# Substitutions in a minibinder against a carrier domain-containing protein

The target was a carrier domain-containing protein from Acidobacteriota.

Target sequence: MSDSAASEPRQQRSETFSRLVGLMRASATEEHDWDAVEPGTTTESLGFDSLSILDLLYDVEHEFGVEIEAEEVVEAKTLGDVVRLLEERGAG

Starting binder sequence: QNKKDDKAYAVFRAAIAKEAKTAEELARFKERLFRILDRLMKKAKSEGDPYQFDRFLRGYKQFYEVIEDLLEEMKKKKQ

Modelled complex:
Amino acid sequence: MSDSAASEPRQQRSETFSRLVGLMRASATEEHDWDAVEPGTTTESLGFDSLSILDLLYDVEHEFGVEIEAEEVVEAKTLGDVVRLLEERGAG
Amino acid sequence: QNKKDDKAYAVFRAAIAKEAKTAEELARFKERLFRILDRLMKKAKSEGDPYQFDRFLRGYKQFYEVIEDLLEEMKKKKQ
Repeated sequence: MSDSAASEPRQQRSETFSRLVGLMRASATEEHDWDAVEPGTTTESLGFDSLSILDLLYDVEHEFGVEIEAEEVVEAKTLGDVVRLLEERGAG
Repeated sequence: QNKKDDKAYAVFRAAIAKEAKTAEELARFKERLFRILDRLMKKAKSEGDPYQFDRFLRGYKQFYEVIEDLLEEMKKKKQ
């Protein structure tokens, strides 16, 4: 009988992740198994190149109310990297 | 030439050079960039946020500069 109260940070990351995936899904031009997407999934494997990532950035900033430099998001390789940027900038 | 020390330029150059390897592919990148800019200008106008729009323009300008530099380098090597 262990107390499981230590799981909250994990759930918060999942919500940001799910919202990001939703934006990417809406922007994607190719079919993908979006249920199989993980934090380690690369943006490149989902068909996003540097230009489509820049295009996505506008929607991301408005969805999350944050400011991210263009080179930061282009340099990010995985969805987990992008989520980390969002959470570092996502104050309330 | 001294652009090589700019971090944003370096990041964009590495990405674009990997993704577009011919003059035709770079020209398509440039066309896509302008379509995105046109769309974003319309969105920013309707939302009334000139600071955020200005931030986006600066990033896109650097991206455009990389495309032009790569095109120029390809023209020099072809001659």

All structures and outcomes here reflect how a structure prediction model saw the interface, and none was measured.

## Variant 1

The binder substitutions L40→I/E47→L left computed binding about level with the starting design, the first incumbent. In helix 2, I40 lay against target Y58 as leucine had. L47 gave up the glutamate's hydrogen bonds to target Y58 and H62 and rested on H62 instead. Binder F56 also lost its packing, but binder Y51 and R55 made new contacts with target E67, which may have compensated.

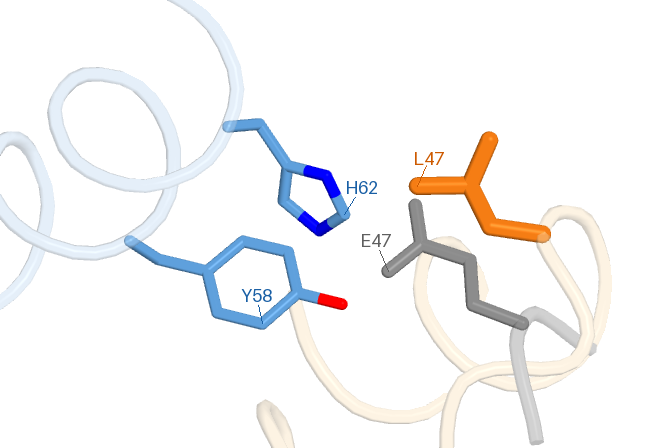
Binder E47→L, with the old side chain in gray, the new one in orange, and target Y58 and H62 in blue. Throughout, dashed lines are the polar contacts of just the one model drawn; the text follows the consensus of the predictions, so the two can differ.

## Variant 2

With F12→L/R39→Q/Y60→H, predicted affinity held steady. The smaller L12 reached target E71 but no longer A70 or V74, and Q39 lost the salt bridge to target D55. H60 stayed against target L54 without the tyrosine's hydrogen bond to its backbone. Gains elsewhere, including a salt bridge from binder R55 to target E69, possibly balanced these losses.

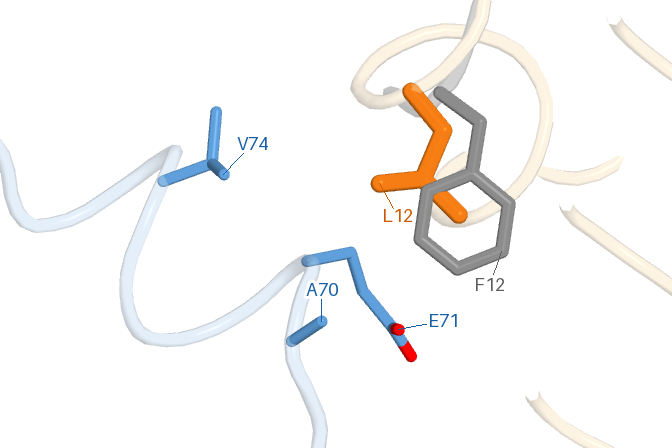
Binder F12→L beside target A70, E71 and V74.

## Variant 3

R55→Y/F56→M/Y60→F scored about even with the incumbent. In helix 3, Y55 replaced the salt bridge to target E61 with packing, while M56 kept contact with target L57 and Y58 but not E61. F60, lacking a hydroxyl, lay on target L54 without a hydrogen bond. Bulky side chains that preserved much of the packing seemed adequate in this background.

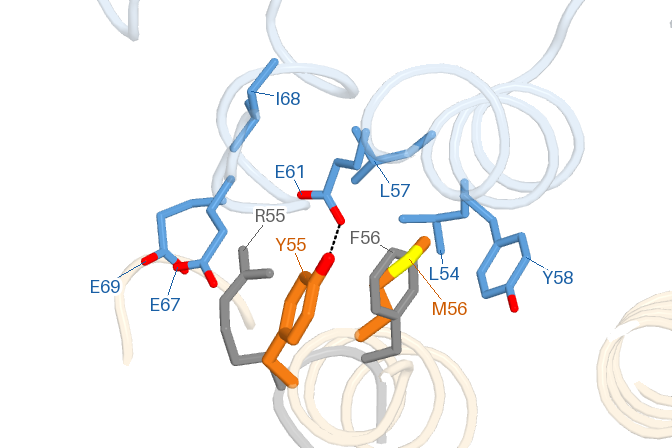
Binder F56→M and R55→Y with target L54, L57, Y58, E61, E67, I68 and E69.

## Variant 4

E19→Y/L33→E/A44→D came out far behind in the prediction. The binder could not be placed reliably, so its new contacts were unknown. Previously, binder E19 had hydrogen-bonded to target S50, L33 had rested on target L51, and A44 had only grazed target Y58. Losing those hydrogen bonds, putting a charge beside a leucine or adding carboxylates near an acidic surface could each have contributed.

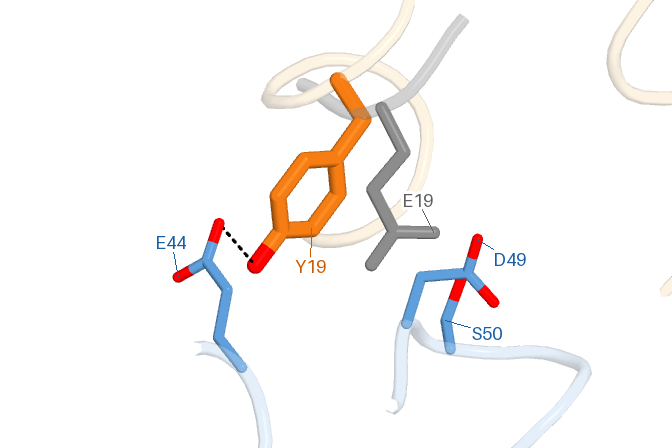
Binder E19→Y with target E44, D49 and S50.

## Variant 5

Computed binding went up with A8→M/K43→R, and this variant became the incumbent. Both residues kept their predecessors' partners: M8 in helix 1 touched target E71, and R43 in helix 2 lay along target Y58 while pairing with target D59. Elsewhere, binder K4 gained a salt bridge to target E69, K7 reached target E71, and F12 reached target L54, although binder F29 left target L51. Arginine's flat, charged end may suit an aromatic ring next to a carboxylate, but neither substitution was tested alone.

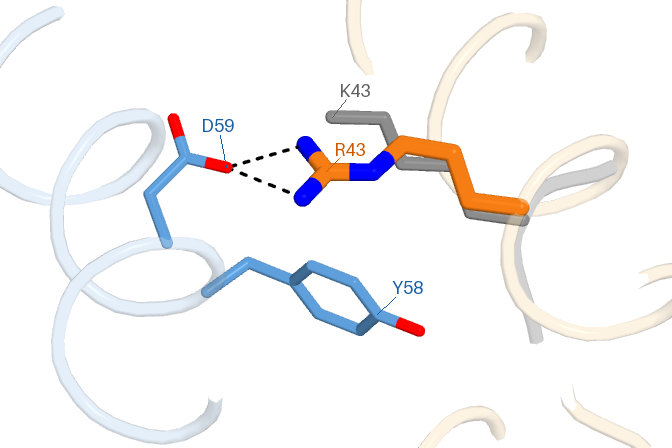
Binder K43→R beside target Y58 and D59.

## Variant 6

K7→R/Q52→R/G59→V scored above the incumbent and was carried forward together with M8 and R43. R7 kept the contact with target E71 and formed a salt bridge to target E75. Where Q52 had only skimmed the surface, R52 hydrogen-bonded to target Y58 and packed against Y58 and H62. V59 met target L54 and A70, whereas glycine had made no lasting contact. Binder Y51 and R55 also gained interactions with target E67. Added positive charge and fuller cover of a nonpolar patch were both plausible causes, and their shares could not be separated.

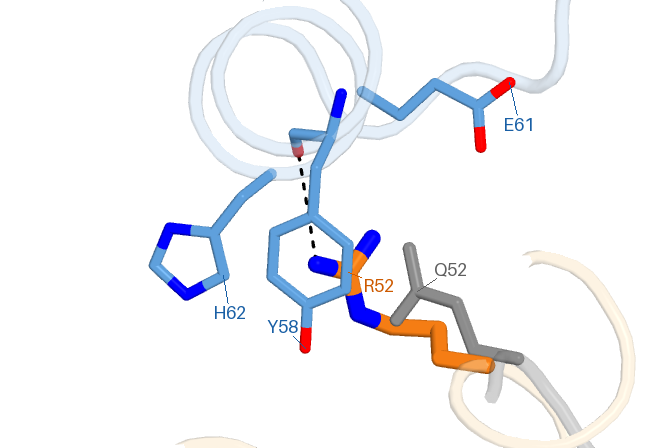
Binder Q52→R among target Y58, E61 and H62.

## Variant 7

Predicted affinity fell sharply with A20→Y/Y51→R. Y20, in a binder loop, made a new hydrogen bond to target D49. R51 only brushed target E67, which the tyrosine had both packed against and hydrogen-bonded to. Binder F29 left target D49, and R55 lost its bond to the backbone of target I68. The damage could have come from the bulkier loop, the weaker contacts around target E67, or both.

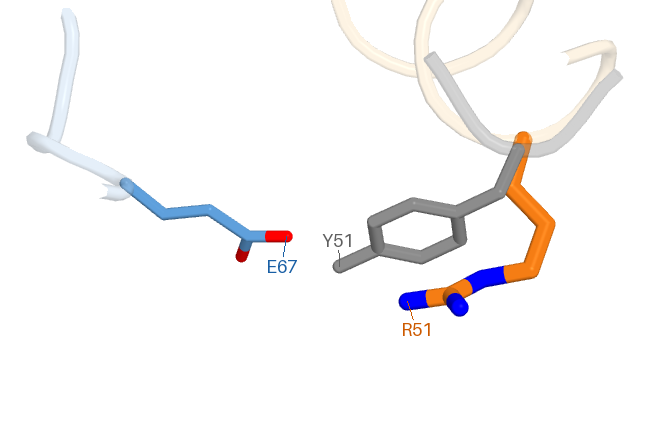
Binder Y51→R next to target E67.

## Variant 8

D5→G/I36→V was predicted to be harmless, and the incumbent stayed. Position 5 had no stable contact with the target before or after. Although one carbon smaller, V36 still touched target L51 and D55, which may explain the tolerance. Binder R52 lost its hydrogen bond to target Y58 at no evident cost.

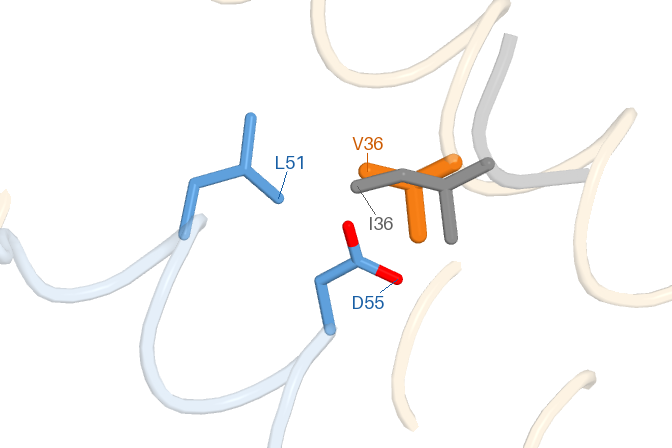
Binder I36→V beside target L51 and D55.

## Variant 9

I36→V/Y51→R/D54→R left computed binding essentially unchanged. V36 again retained target L51 and D55, and neither new arginine held a contact. Binder R52 traded its hydrogen bond to target Y58 for a salt bridge to target E61. The tyrosine's contacts with target E67 and the bond from binder R55 to target I68 disappeared, as in variant 7. This pointed toward A20→Y as the cause of that earlier decline, though compensation here remained possible.

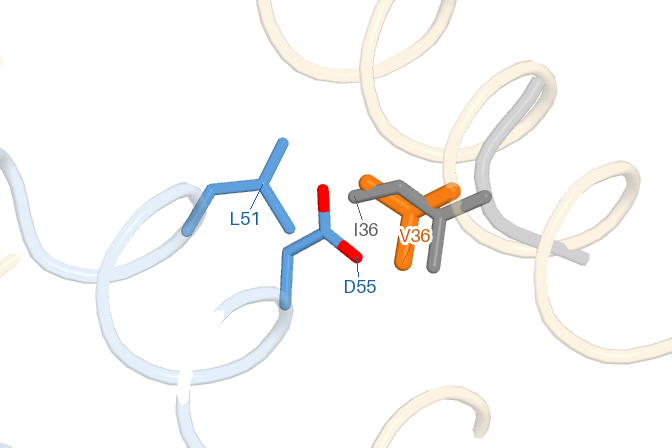
Binder I36→V with target L51 and D55.

## Variant 10

L37→F/E68→L came out level with the incumbent in the prediction. Neither position, in binder helices 2 and 3 respectively, engaged the target steadily with its old or new side chain. Extra nonpolar surface away from the interface apparently offered nothing.

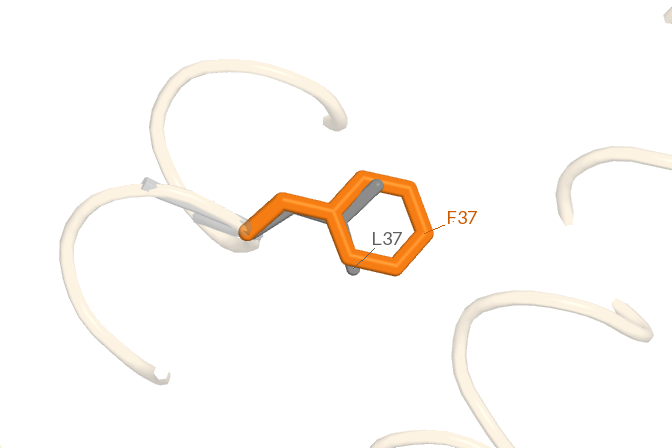
Binder L37→F, with no target residue near enough to be drawn.

## Variant 11

Computed binding went down with A23→V/L33→A/I36→V. Position 23 remained off the interface. A33 still touched target L51, but with only a methyl group, and V36 now reached only target D55. Binder F12 also shifted from target L54 toward E71. Since V36 had been tolerated twice, thinner cover of target L51 from shortening both helix 2 residues was a reasonable explanation.

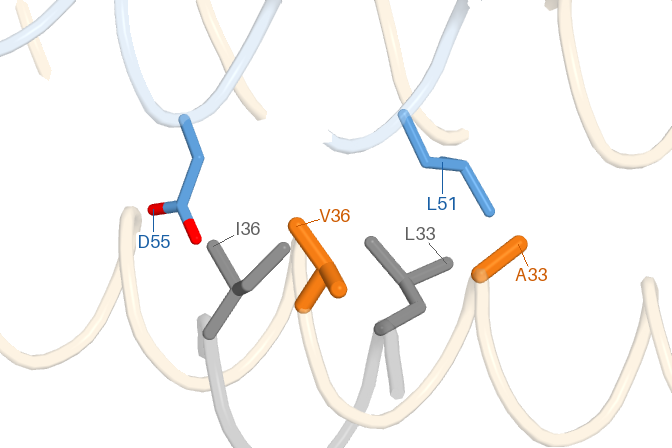
Binder I36→V and L33→A beside target L51 and D55.

## Variant 12

K3→L/L33→A/S46→G scored below the incumbent. Positions 3 and 46 made no lasting contacts, and A33 remained against target L51. Binder Y60 lost its hold on target L54, and R52 its hydrogen bond to target Y58. A second decline involving A33 suggested that leucine's bulk mattered there, although that substitution was never isolated.

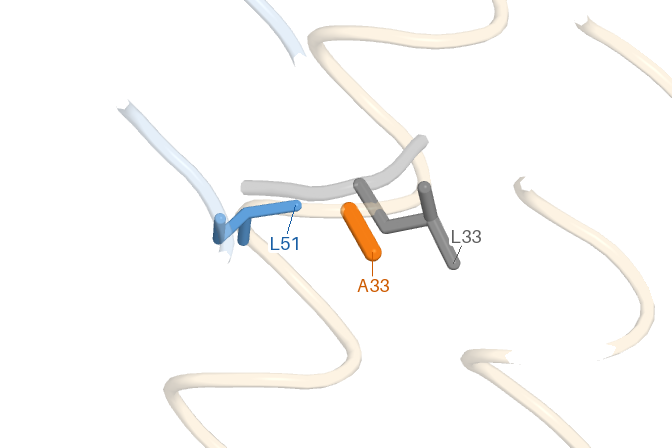
Binder L33→A next to target L51.

## Variant 13

M8→E/E19→I/F29→Y was predicted to be very harmful. E8 placed a negative charge close to target E69 and E71, where repulsion would be expected. I19 touched target D49 but lost the glutamate's hydrogen bonds to target S50. Y29 moved from target D49 onto L51, bonding to its backbone and to target S50. These new polar contacts evidently did not make up for the other changes.

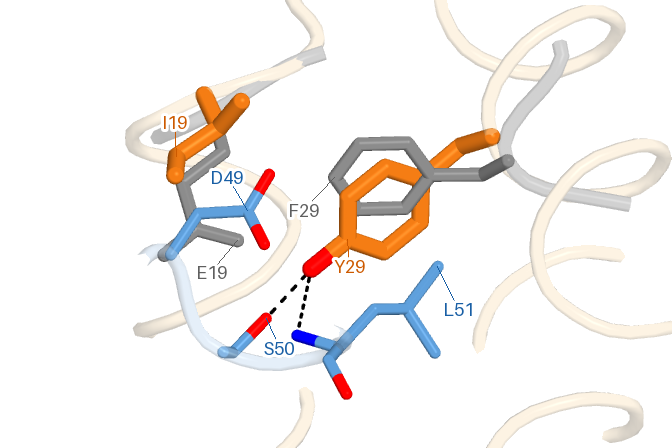
Binder F29→Y and E19→I around target D49, S50 and L51.

## Variant 14

With F29→N/R32→W/E47→L, computed binding went down steeply. N29 touched target L51 instead of D49, and W32 kept target L51 but lost the arginine's salt bridge to D49. L47 left target Y58 for H62. Because E47→L had been tolerated in variant 1, albeit in another background, the lost contacts with target D49 seemed the likelier cause.

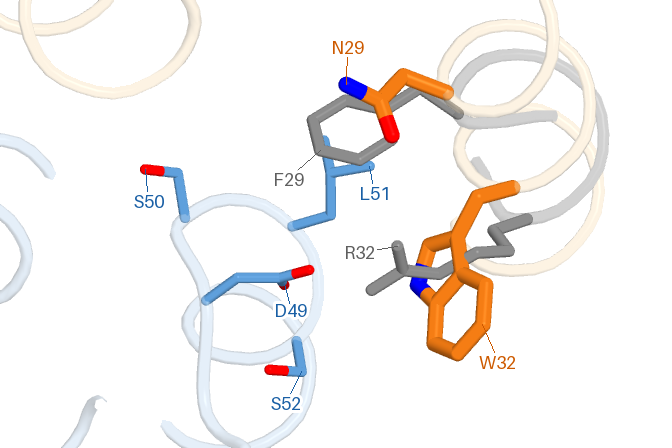
Binder R32→W and F29→N with target D49, S50, L51 and S52.

## Variant 15

Predicted affinity hardly moved with V11→Q/L40→N/F63→Y. Q11 retained target E71 but lost V74 and E75. N40 stayed on target Y58 and added a hydrogen bond to target D55. Y63 preserved the ring's packing while bonding to target S50 and the backbone of L51. These gains may have been offset as binder R7 lost its salt bridge and Y60 left target L54.

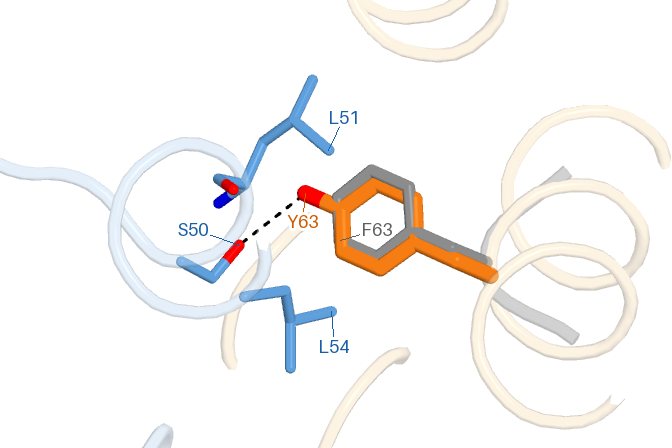
Binder F63→Y among target S50, L51 and L54.

## Variant 16

R13→K/I36→V scored far below the incumbent. Neither side chain at position 13 held a target contact. V36 kept target D55 but lost L51, and binder F12 and F29 left target L54 and D49 respectively, as in variant 11. The contacts did not explain so large a fall from two conservative substitutions, one of them tolerated before.

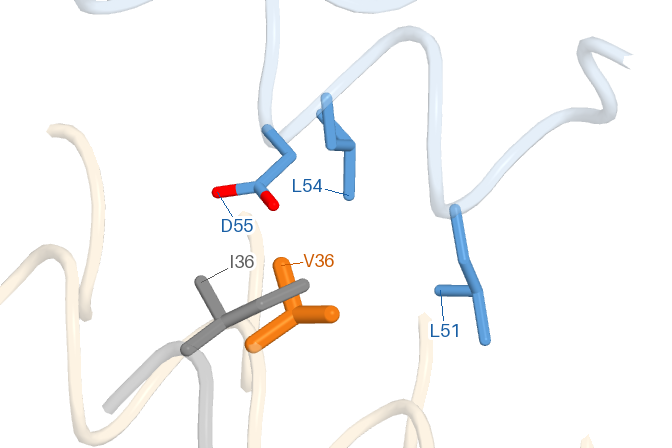
Binder I36→V near target L51, L54 and D55.

## Variant 17

Predicted affinity fell a long way with V11→T/E19→Q. T11 preserved the valine's contacts with target E71, V74 and E75 and added a hydrogen bond to E75. Q19 still bonded to target S50, but lost the bond to its backbone and the packing against target D49 and S50. Removing the charge near target D49 might have been expected to help. Along with variants 4 and 13, however, the result suggested that the glutamate's contacts outweighed that repulsion.

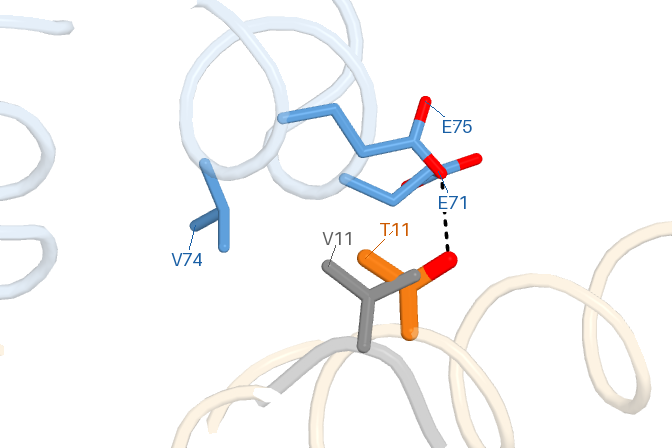
Binder V11→T beside target E71, V74 and E75.

## Variant 18

I16→T/R55→Q came out behind in the prediction. T16 lost only a marginal contact with target S50. Q55 merely skirted target E67 and E69, whereas arginine had formed salt bridges to target E61 and E67 and bonded to the backbone of I68. Loss of this network was a plausible cause. Tyrosine had been tolerated at position 55 in variant 3, but it still packed against target E61, and arginine had fewer interactions in that background.

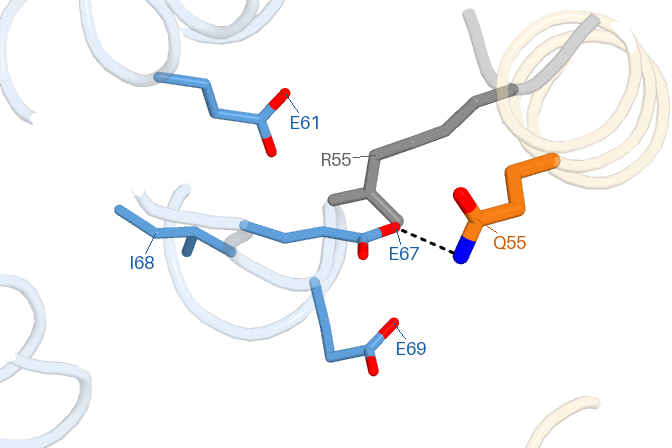
Binder R55→Q among target E61, E67, I68 and E69.

## Final design and target preferences

The best design was variant 6, which carried K7→R/A8→M/K43→R/Q52→R/G59→V relative to the start. It scored above the starting design, and its interface was predicted with confidence.

Final binder sequence: QNKKDDRMYAVFRAAIAKEAKTAEELARFKERLFRILDRLMKRAKSEGDPYRFDRFLRVYKQFYEVIEDLLEEMKKKKQ

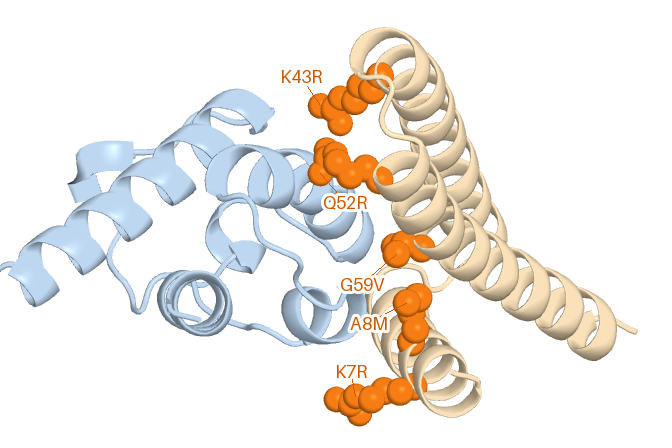
The final complex, with the target in pale blue, the binder in pale orange and the side chains that differ from the start as orange spheres.

The predictions favored nonpolar cover over target L51, L54, A70 and V74. Binder L33 and I36 supplied aliphatic bulk at target L51, while V11, F12, V59, Y60 and F63 covered the remainder. Binder L40 and F56 extended this surface to target Y58. Positions 12, 40, 56, 60 and 63 each accepted alternatives without a net gain.

Around this patch, the predictions favored basic side chains facing the target's carboxylates. Binder K4, R7, R32, R39 and R43 paired with target E69, E75, D49, D55 and D59 respectively, and R55 with target E61 and E67. Both improvements included an arginine beside target Y58, at binder position 43 or 52. A notable exception to the charge pattern was binder E19, which hydrogen-bonded to target S50 despite the neighboring D49.

The predictions argued against replacing binder E19, shrinking or charging L33, and giving up the contacts of F29 and R32 with target D49. Variants that added acidic residues near the target, or carried Y20 or Q55, also fared poorly, and V36 was tolerated only in some combinations. Because every variant combined substitutions, these preferences remained inferences about predicted binding.